# Tuning a nanobody against an ABM domain-containing protein

The target is an ABM domain-containing protein.

Target sequence: MILEIRRYTLHPGQRETFIDFFEEVNRAALREAGMLVFGPMRDLDDPDKVHWFRAFESLEQRDAVKQAFYDGPVWAQEVEPLVMPLIAHFEASVVETTKGFEGFRETPDL

Starting nanobody, numbered sequentially along the chain: EVQLQASGGGFVQPGGSLRLSCAASGATPNFYYMGWFRQAPGKEREFVSAINIIFEDLHYYADSVKGRFTISRDNSKNTVYLQMNSLRAEDTATYYCAWINNRNFPTGPAYWGQGTQVTVSS

Predicted complex (target, then binder):
Amino acid sequence: MILEIRRYTLHPGQRETFIDFFEEVNRAALREAGMLVFGPMRDLDDPDKVHWFRAFESLEQRDAVKQAFYDGPVWAQEVEPLVMPLIAHFEASVVETTKGFEGFRETPDL
Amino acid sequence: EVQLQASGGGFVQPGGSLRLSCAASGATPNFYYMGWFRQAPGKEREFVSAINIIFEDLHYYADSVKGRFTISRDNSKNTVYLQMNSLRAEDTATYYCAWINNRNFPTGPAYWGQGTQVTVSS
């Protein structure tokens, strides 16, 4: 399994607004596009930072699903306008799970 | 006050490589992409590539350059690069860097810099 771990730094004072948008709009949009989505999670040291991740069966599937979503109208019309004004910085790690990875066994119903 | 400085053009043989750079200054609220367009003499300006300035892994290419050109960004320098490999005669054009306001890249609003000439000839 491939995980993409994403770490956003929001503009000062915007973290909770981003979390609200993520929980109300972004997470559902990503899941409807076929992504396994986990989060959001607050960084306990940096009050402006949020973590979340998504899972894919393979790098090939990751590329295909991401291309379809980010080329599509839901990103451009619904998600991009909500999140881009809030995000100051972005980092990501793309990792492969090990044989012993237990992870989250199912997407939480939040 | 928005300024875009493109550089790195030149003369190259077919199959060769060039790397273009675009340094940006000034703020452009609501412009979340930087990218490249090109214009050959007597032709309309066409989209080449764009990259999201926050999500550096979110990038787009014209079909004519996919697999040959790579766009990238250096956050610390506010600079966008275009690595052009396997160059062909039809890539000969003036290349313009731009701020692009959304992912509708052929026709969206943009701020343009001065162009840099790329000439591919045997």
């Amino acid at each position: 399994m491939i995980l993409e771990i994403r770490r956003y730094t929001l503009h000062p004072g915007q973290r909770e607004t981003f979390i609200d948008f993520f929980e109300e709009v972004n997470r559902a949009a990503l899941r409807e596009a076929g992504m396994l989505v986990f989060g959001p999670m607050r960084d306990l040291d940096d009050p402006d930072k949020v973590h979340w991740f998504r899972a894919f069966e393979s790098l090939e599937q990751r590329d295909a699903v991401k291309q379809a979503f980010y080329d599509g109208p839901v990103w451009a019309q619904e998600v991009e306008p909500l999140v881009m004004p809030l995000i100051a910085h972005f980092e990501a790690s793309v990792v492969e799970t090990t044989k012993g990875f237990e992870g989250f066994r199912e997407t939480p119903d939040l | 006050e928005v300024q875009l400085q493109a550089s790195g053009g030149g003369f190259v043989q077919p199959g060769g490589s060039l790397r273009l750079s675009c340094a940006a200054s000034g703020a452009t609220p609501n412009f979340y992409y930087m990218g490249w367009f090109r214009q050959a003499p007597g032709k309309e300006r066409e989209f080449v590539s764009a990259i999201n300035i926050i999500f550096e892994d979110l990038h787009y290419y014209a079909d004519s350059v996919k697999g040959r050109f790579t766009i990238s960004r250096d956050n610390s320098k506010n600079t966008v690069y275009l690595q052009m490999n396997s160059l062909r005669a039809e890539d000969t054009a003036t290349y313009y860097c731009a701020w692009i306001n959304n992912r509708n890249f052929p026709t969206g609003p943009a701020y343009w810099g001065q162009g840099t000439q790329v000439t591919v000839s045997s």

Every structure and every effect on binding described here comes from computer prediction, not from measurement.

## Round 1: Y32F+L58T

The binder's Tyr32, in CDR1, rests against the target's Met84, while its Leu58, in CDR2, nestles against target Tyr70 and Trp75. Introducing Y32F+L58T sharply lowers predicted affinity, so the starting design stays.

The variant has no reliable placement on the target. Threonine is shorter and more polar than leucine and may cover those aromatic rings poorly, though losing the Tyr32 hydroxyl could also matter.

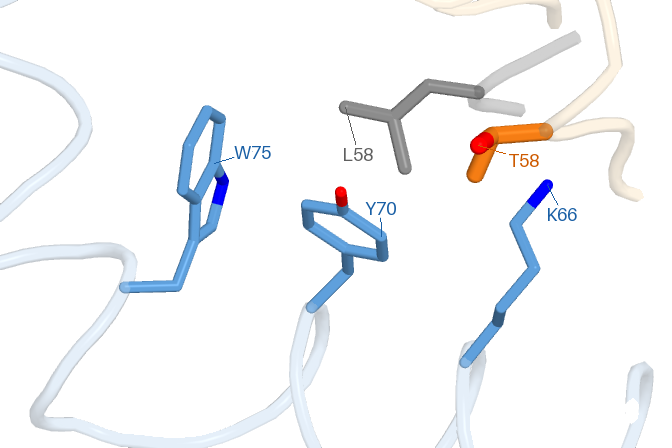
L58T, with the old side chain in gray, the new one in orange, and target Lys66, Tyr70 and Trp75 in blue. Each close-up shows one of several predicted models, with close polar atoms joined by dashes; the description keeps to bonds found in a majority of the models.

## Round 2: E56D+L58F+R103P

Alongside Leu58, this round changes binder Glu56, which grazes target Phe90, and CDR3's Arg103, which lies against target Asp71 and Ala76 and hydrogen-bonds to the backbone of Asp71 and Gly72. With E56D+L58F+R103P, predicted affinity drops steeply.

No convincing complex emerges. A rigid phenylalanine may not fit where leucine does, and proline could distort CDR3.

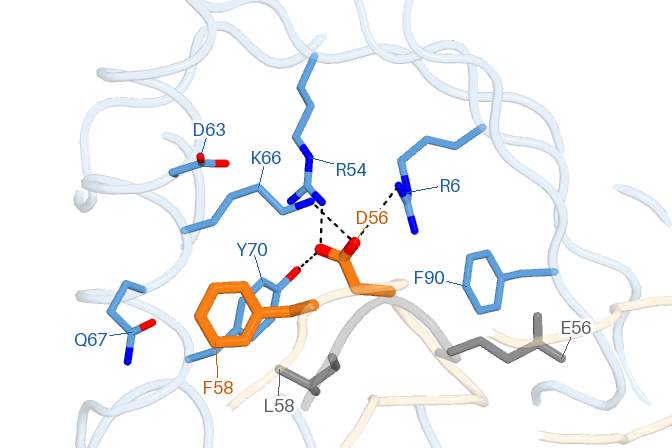
L58F and E56D near target Arg6, Lys66, Tyr70 and Phe90.

## Round 3: F55N+R103K

Binder Phe55, in CDR2, sits among the target's Tyr8, Trp75, Met84, Ile87 and Phe90. It becomes asparagine, while binder Arg103, beside target Asp71, becomes lysine. Against the best design so far, F55N+R103K is predicted to bind far more weakly.

Its position is too uncertain to assign contacts. Lysine preserves the charge, so the likelier culprit is a small polar amide replacing a ring in greasy surroundings.

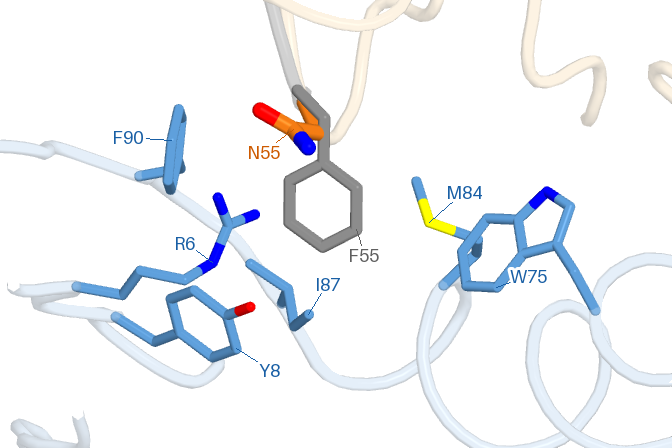
F55N laid onto the earlier design's pose, among target Tyr8, Trp75, Met84, Ile87 and Phe90.

## Round 4: Y33K+L58K

Lysines replace the binder's Tyr33, a CDR1 residue hydrogen-bonded to target Glu80, and its Leu58, which touches target Tyr70 and Trp75. Under Y33K+L58K, modelled affinity goes down a long way.

Lysine might seem a natural partner for Glu80, but no dependable binding mode appears. Both swaps trade packing surface for a flexible, charged chain, and target Lys66 may repel the new lysine at 58.

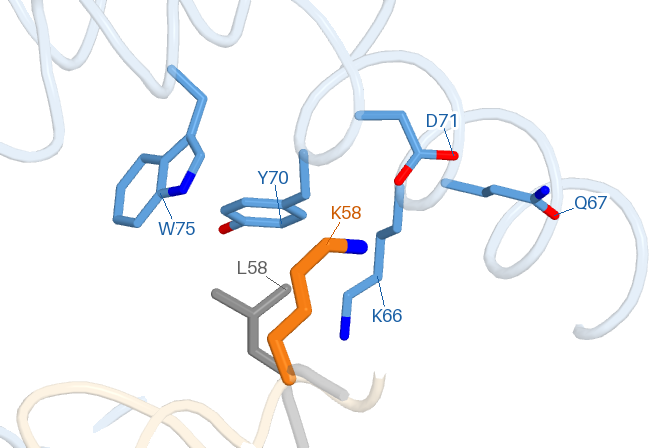
L58K overlaid on the earlier pose, near target Lys66, Tyr70, Asp71 and Trp75.

## Round 5: F55V+R103Q

Valine takes the place of binder Phe55 in the target's hydrophobic patch, and glutamine replaces binder Arg103 beside target Asp71 and Ala76. F55V+R103Q is expected to strongly disfavor complex formation.

The nanobody finds no clear seat. Valine is hydrophobic but probably too short to span the patch, although its effect cannot be separated from the glutamine's.

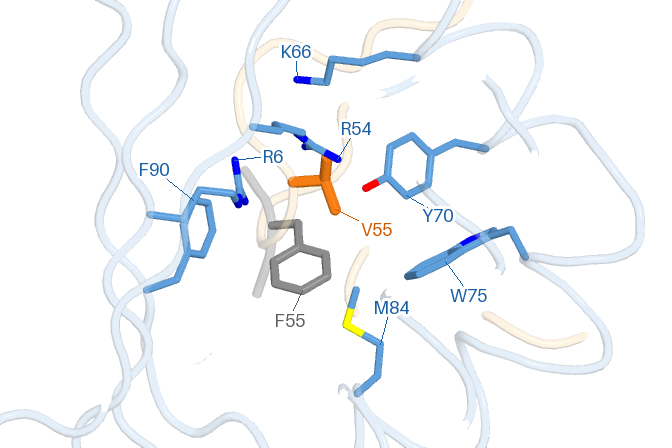
F55V with target Tyr70, Trp75, Met84 and Phe90.

## Round 6: P109A+A110I

The binder's Pro109 and Ala110 lie late in CDR3, and neither makes lasting contact with the target. Introducing P109A+A110I raises predicted affinity, and both swaps carry forward.

The new residues also stay off the target, but contacts shift elsewhere. Binder Tyr32 now reaches target Pro85, and the backbone of binder Arg103 hydrogen-bonds to target Glu80, while binder Asp57 loses its salt bridge to target Arg6. The pair may act indirectly, by changing how CDR3 sits.

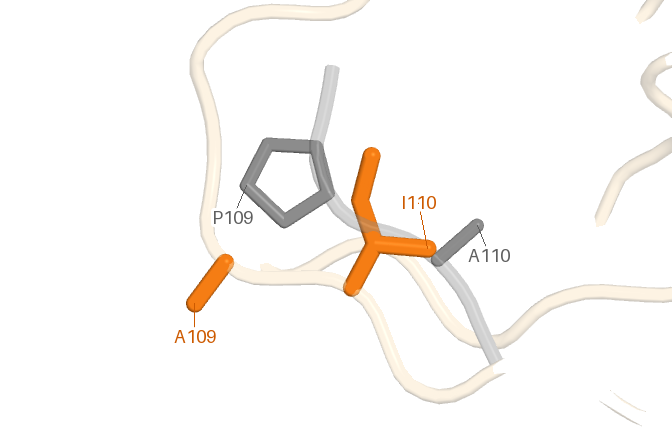
P109A and A110I, with no target residue close enough to draw.

## Round 7: I53V+R103S

Binder Ile53, in CDR2, has no regular partner on the target. Binder Arg103 now leans on target Ala76 and bonds to Glu80 through its backbone. With I53V+R103S, affinity is expected to increase, making this the best design so far.

Ser103 keeps the backbone bond and adds a side-chain hydrogen bond to Glu80, while the binder's framework Tyr60 gains one to target Trp75. Val53 stays out of contact. A short hydroxyl side chain plausibly suits the nearby carboxylate, though either swap could contribute.

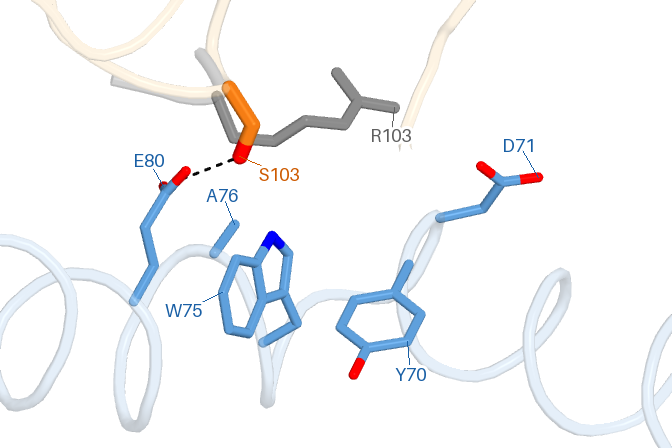
R103S beside target Asp71, Trp75, Ala76 and Glu80.

## Round 8: Y32Q+F55L+S103R

This round alters the binder's Tyr32, on target Met84, and its Phe55, in the hydrophobic patch, and returns its Ser103, bonded to target Glu80, to arginine. Compared with the best design so far, Y32Q+F55L+S103R is predicted to bind much more weakly.

No trustworthy arrangement results. Removing both rings probably loosens the packing around Met84, and the serine hydroxyl disappears too.

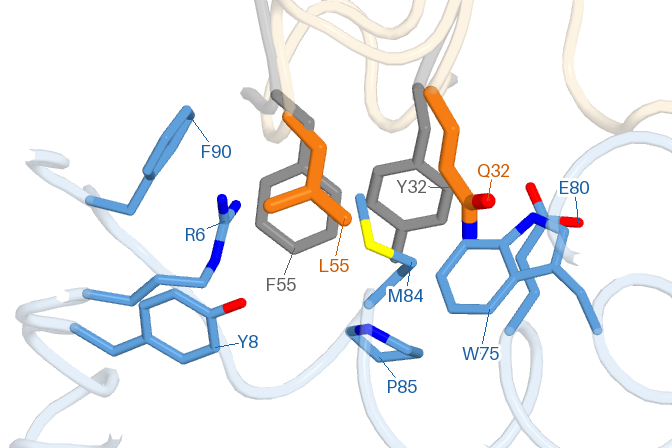
F55L and Y32Q with target Tyr8, Trp75, Met84, Pro85 and Phe90.

## Round 9: Y33S+F55W

Binder Tyr33, hydrogen-bonded to target Glu80, shrinks to serine, while binder Phe55 grows to tryptophan within the hydrophobic patch. Under Y33S+F55W, computed affinity falls sharply.

The docking is uncertain. Serine retains a hydroxyl but probably cannot reach Glu80 from here, and tryptophan may be too bulky for the space phenylalanine fills.

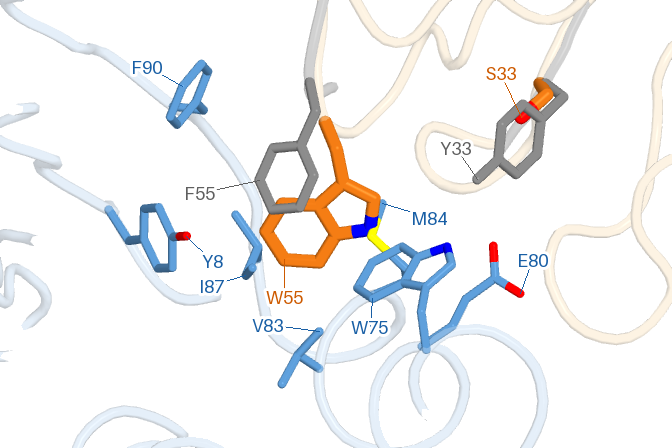
F55W and Y33S placed on the earlier pose, near target Tyr8, Trp75, Glu80 and Met84.

## Round 10: F31Y+E56D+I110N

The binder's Phe31, Glu56 and Ile110 sit in CDR1, CDR2 and CDR3 respectively, and none consistently touches the target at this stage. F31Y+E56D+I110N is predicted to heavily disfavor complex formation.

The variant lacks a credible bound position, and the contacts do not explain why. An indirect effect on loop shape is one possibility.

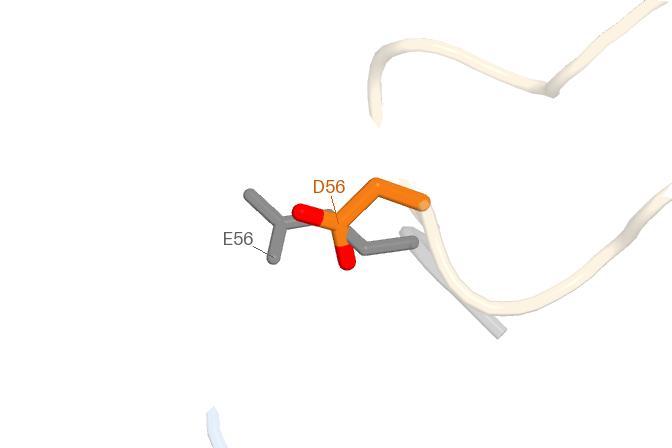
E56D laid onto the earlier pose, with no target residue near enough to show.

## Round 11: Y32M+F55T

Binder Tyr32 and Phe55 both press on target Met84, with Phe55 also covering the rest of the hydrophobic patch. Introducing Y32M+F55T greatly lowers modelled affinity.

No well-defined interface remains. Flexible methionine and small, polar threonine probably cannot replace the broad, flat surfaces of the rings.

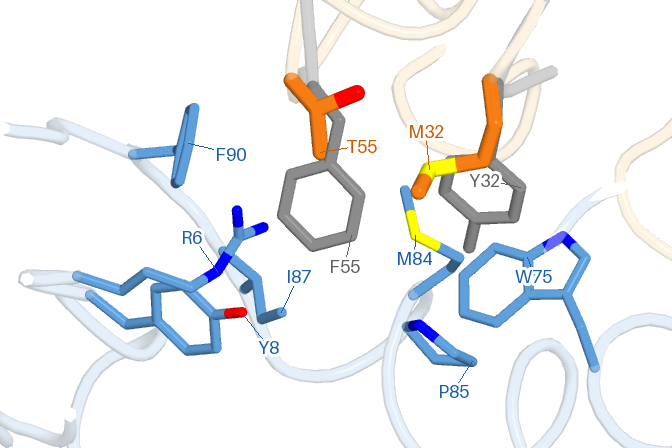
F55T and Y32M overlaid on the earlier pose, near target Trp75, Met84, Pro85 and Phe90.

## Round 12: L58R+S103G

Binder Leu58 lies against target Tyr70 and Trp75, and binder Ser103 holds target Glu80 through both backbone and side chain. With L58R+S103G, affinity is expected to decrease steeply.

The new contacts cannot be read with confidence. Arginine brings positive charge to a nonpolar contact near target Lys66, which may be costly, while glycine removes the hydroxyl and could slacken the loop.

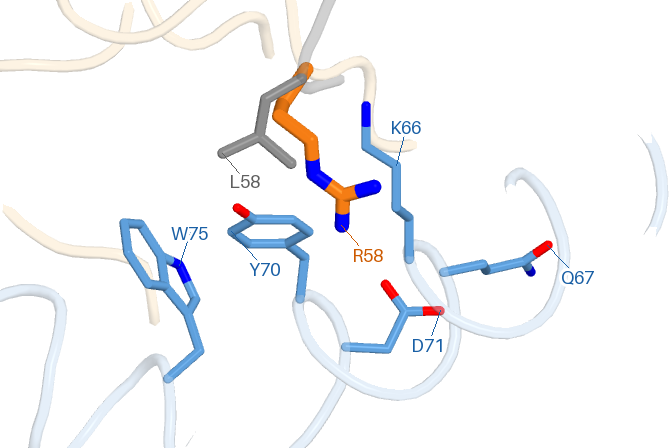
L58R placed on the earlier pose, beside target Lys66, Tyr70, Asp71 and Trp75.

## Round 13: I54W+F55L+S103T

Binder Ile54, in CDR2, shares target Met84 and Ile87 with its neighbor Phe55. Both change here, along with binder Ser103, the partner of target Glu80. Next to the best design so far, I54W+F55L+S103T is predicted to bind far more weakly.

No settled pose is found. Tryptophan may crowd the patch while leucine underfills it, and threonine's extra methyl could disturb the bonds to Glu80.

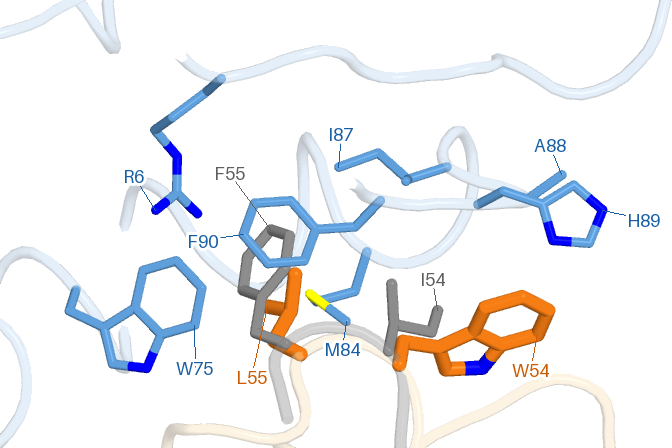
F55L and I54W laid onto the earlier pose, near target Trp75, Met84, Ile87 and Phe90.

## Round 14: E56D+N101P+P106G

Binder Glu56 in CDR2, and Asn101 and Pro106 in CDR3, have no persistent target contacts. Under E56D+N101P+P106G, computed affinity goes up, and all three swaps are kept.

Asp56 only brushes target Phe90, and Pro101 and Gly106 make no stable contact, so the interface offers little explanation. Proline restricts a backbone and glycine frees it, so together they may help CDR3 adopt a suitable shape. E56D also appears in rounds 2 and 10, which cautions against crediting it alone.

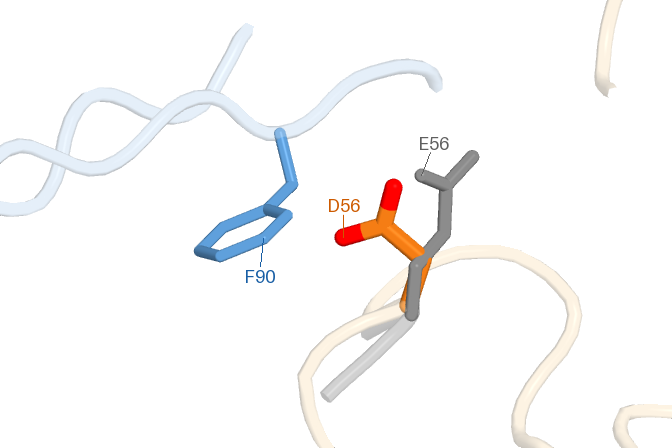
E56D next to target Phe90.

## Round 15: F31Y+I110N

Binder Phe31 and Ile110, still without regular target partners, receive the same swaps as in round 10. F31Y+I110N is predicted to leave complex formation about unchanged, and the swaps are not adopted.

Neither new residue engages the target, though binder Tyr32 picks up contact with target Glu80. This variant differs from the much poorer one in round 10 only by N101P+P106G, suggesting that this CDR3 pair helps the binder tolerate changes elsewhere.

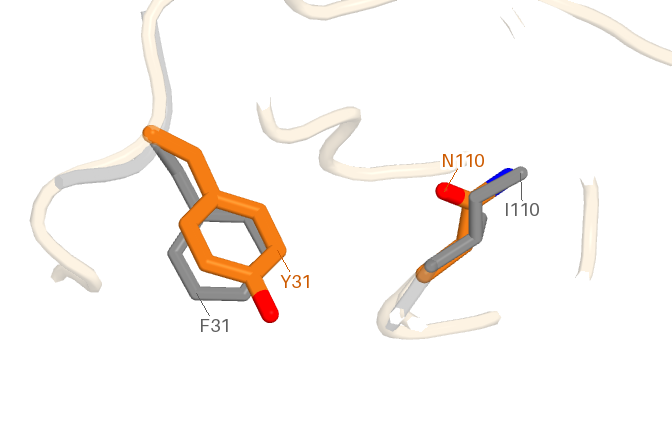
F31Y and I110N, with no target residue within drawing range.

## Round 16: N52F+I54V

In CDR2, binder Asn52 just skims target Met84, while binder Ile54 fits against Met84 and Ile87. Introducing N52F+I54V lowers predicted affinity by a wide margin, so neither swap is kept.

The complex has no dependable geometry. Phenylalanine may be too large for position 52, and valine gives up a carbon that probably helps position 54 reach the target.

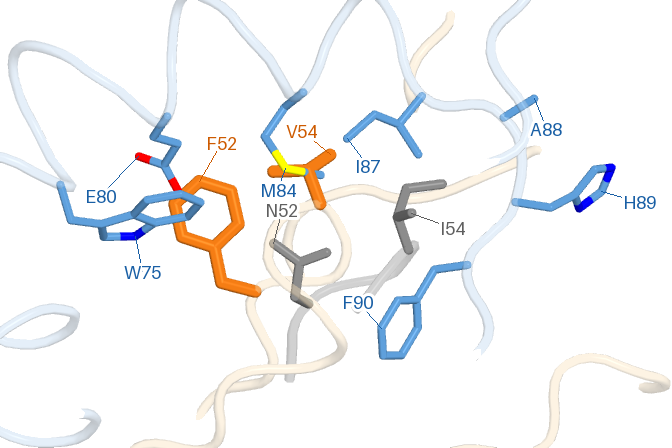
I54V and N52F overlaid on the earlier pose, near target Trp75, Glu80, Met84 and Ile87.

## The best design and what the target wants

The best design overall comes from round 14 and carries I53V+E56D+N101P+R103S+P106G+P109A+A110I. It is predicted to bind far better than the starting nanobody, with a confidently modelled interface.

Final sequence: EVQLQASGGGFVQPGGSLRLSCAASGATPNFYYMGWFRQAPGKEREFVSAINVIFDDLHYYADSVKGRFTISRDNSKNTVYLQMNSLRAEDTATYYCAWIPNSNFGTGAIYWGQGTQVTVSS

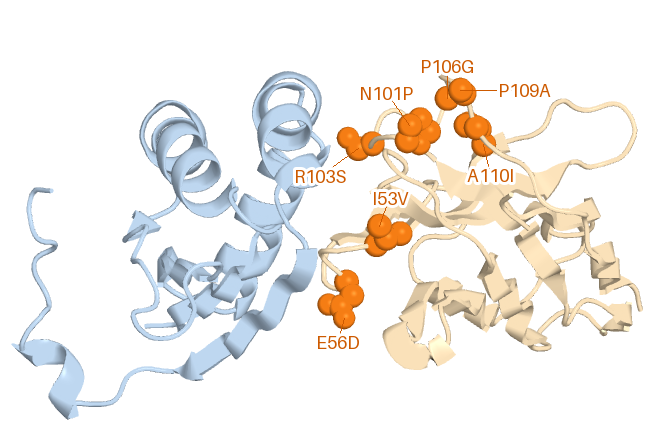
The final complex, with the target in pale blue, the binder in pale orange, and side chains that differ from the start as orange spheres.

The predictions favor a closely fitted hydrophobic center. On the binder, that means phenylalanine at 55 against target Tyr8, Trp75, Met84, Ile87 and Phe90, isoleucine at 54 against Met84 and Ile87, leucine at 58 against Tyr70 and Trp75, and tyrosine at 32 against Met84 and Pro85.

Around that center, they favor hydrogen-bond donors for target Glu80, supplied by binder Tyr33 and Ser103. Binder Tyr60 bonds to target Trp75 and the backbone of Tyr70. Binder Asp57 forms salt bridges with target Arg6 and Lys66 in the final model, despite the like charge of target Glu4 nearby. Neither Tyr60 nor Asp57 is ever swapped, so their value is inferred from contacts alone.

The predictions argue against resizing the binder's Ile54 or Phe55, putting polar, charged or aromatic residues at 58, adding bulk at 52, or replacing the tyrosines at 32 and 33, although each of those swaps comes bundled with others. What they favor is keeping that center intact, offering target Glu80 a small hydroxyl from position 103, and looking for gains in the CDR3 residues that lie off the contact surface.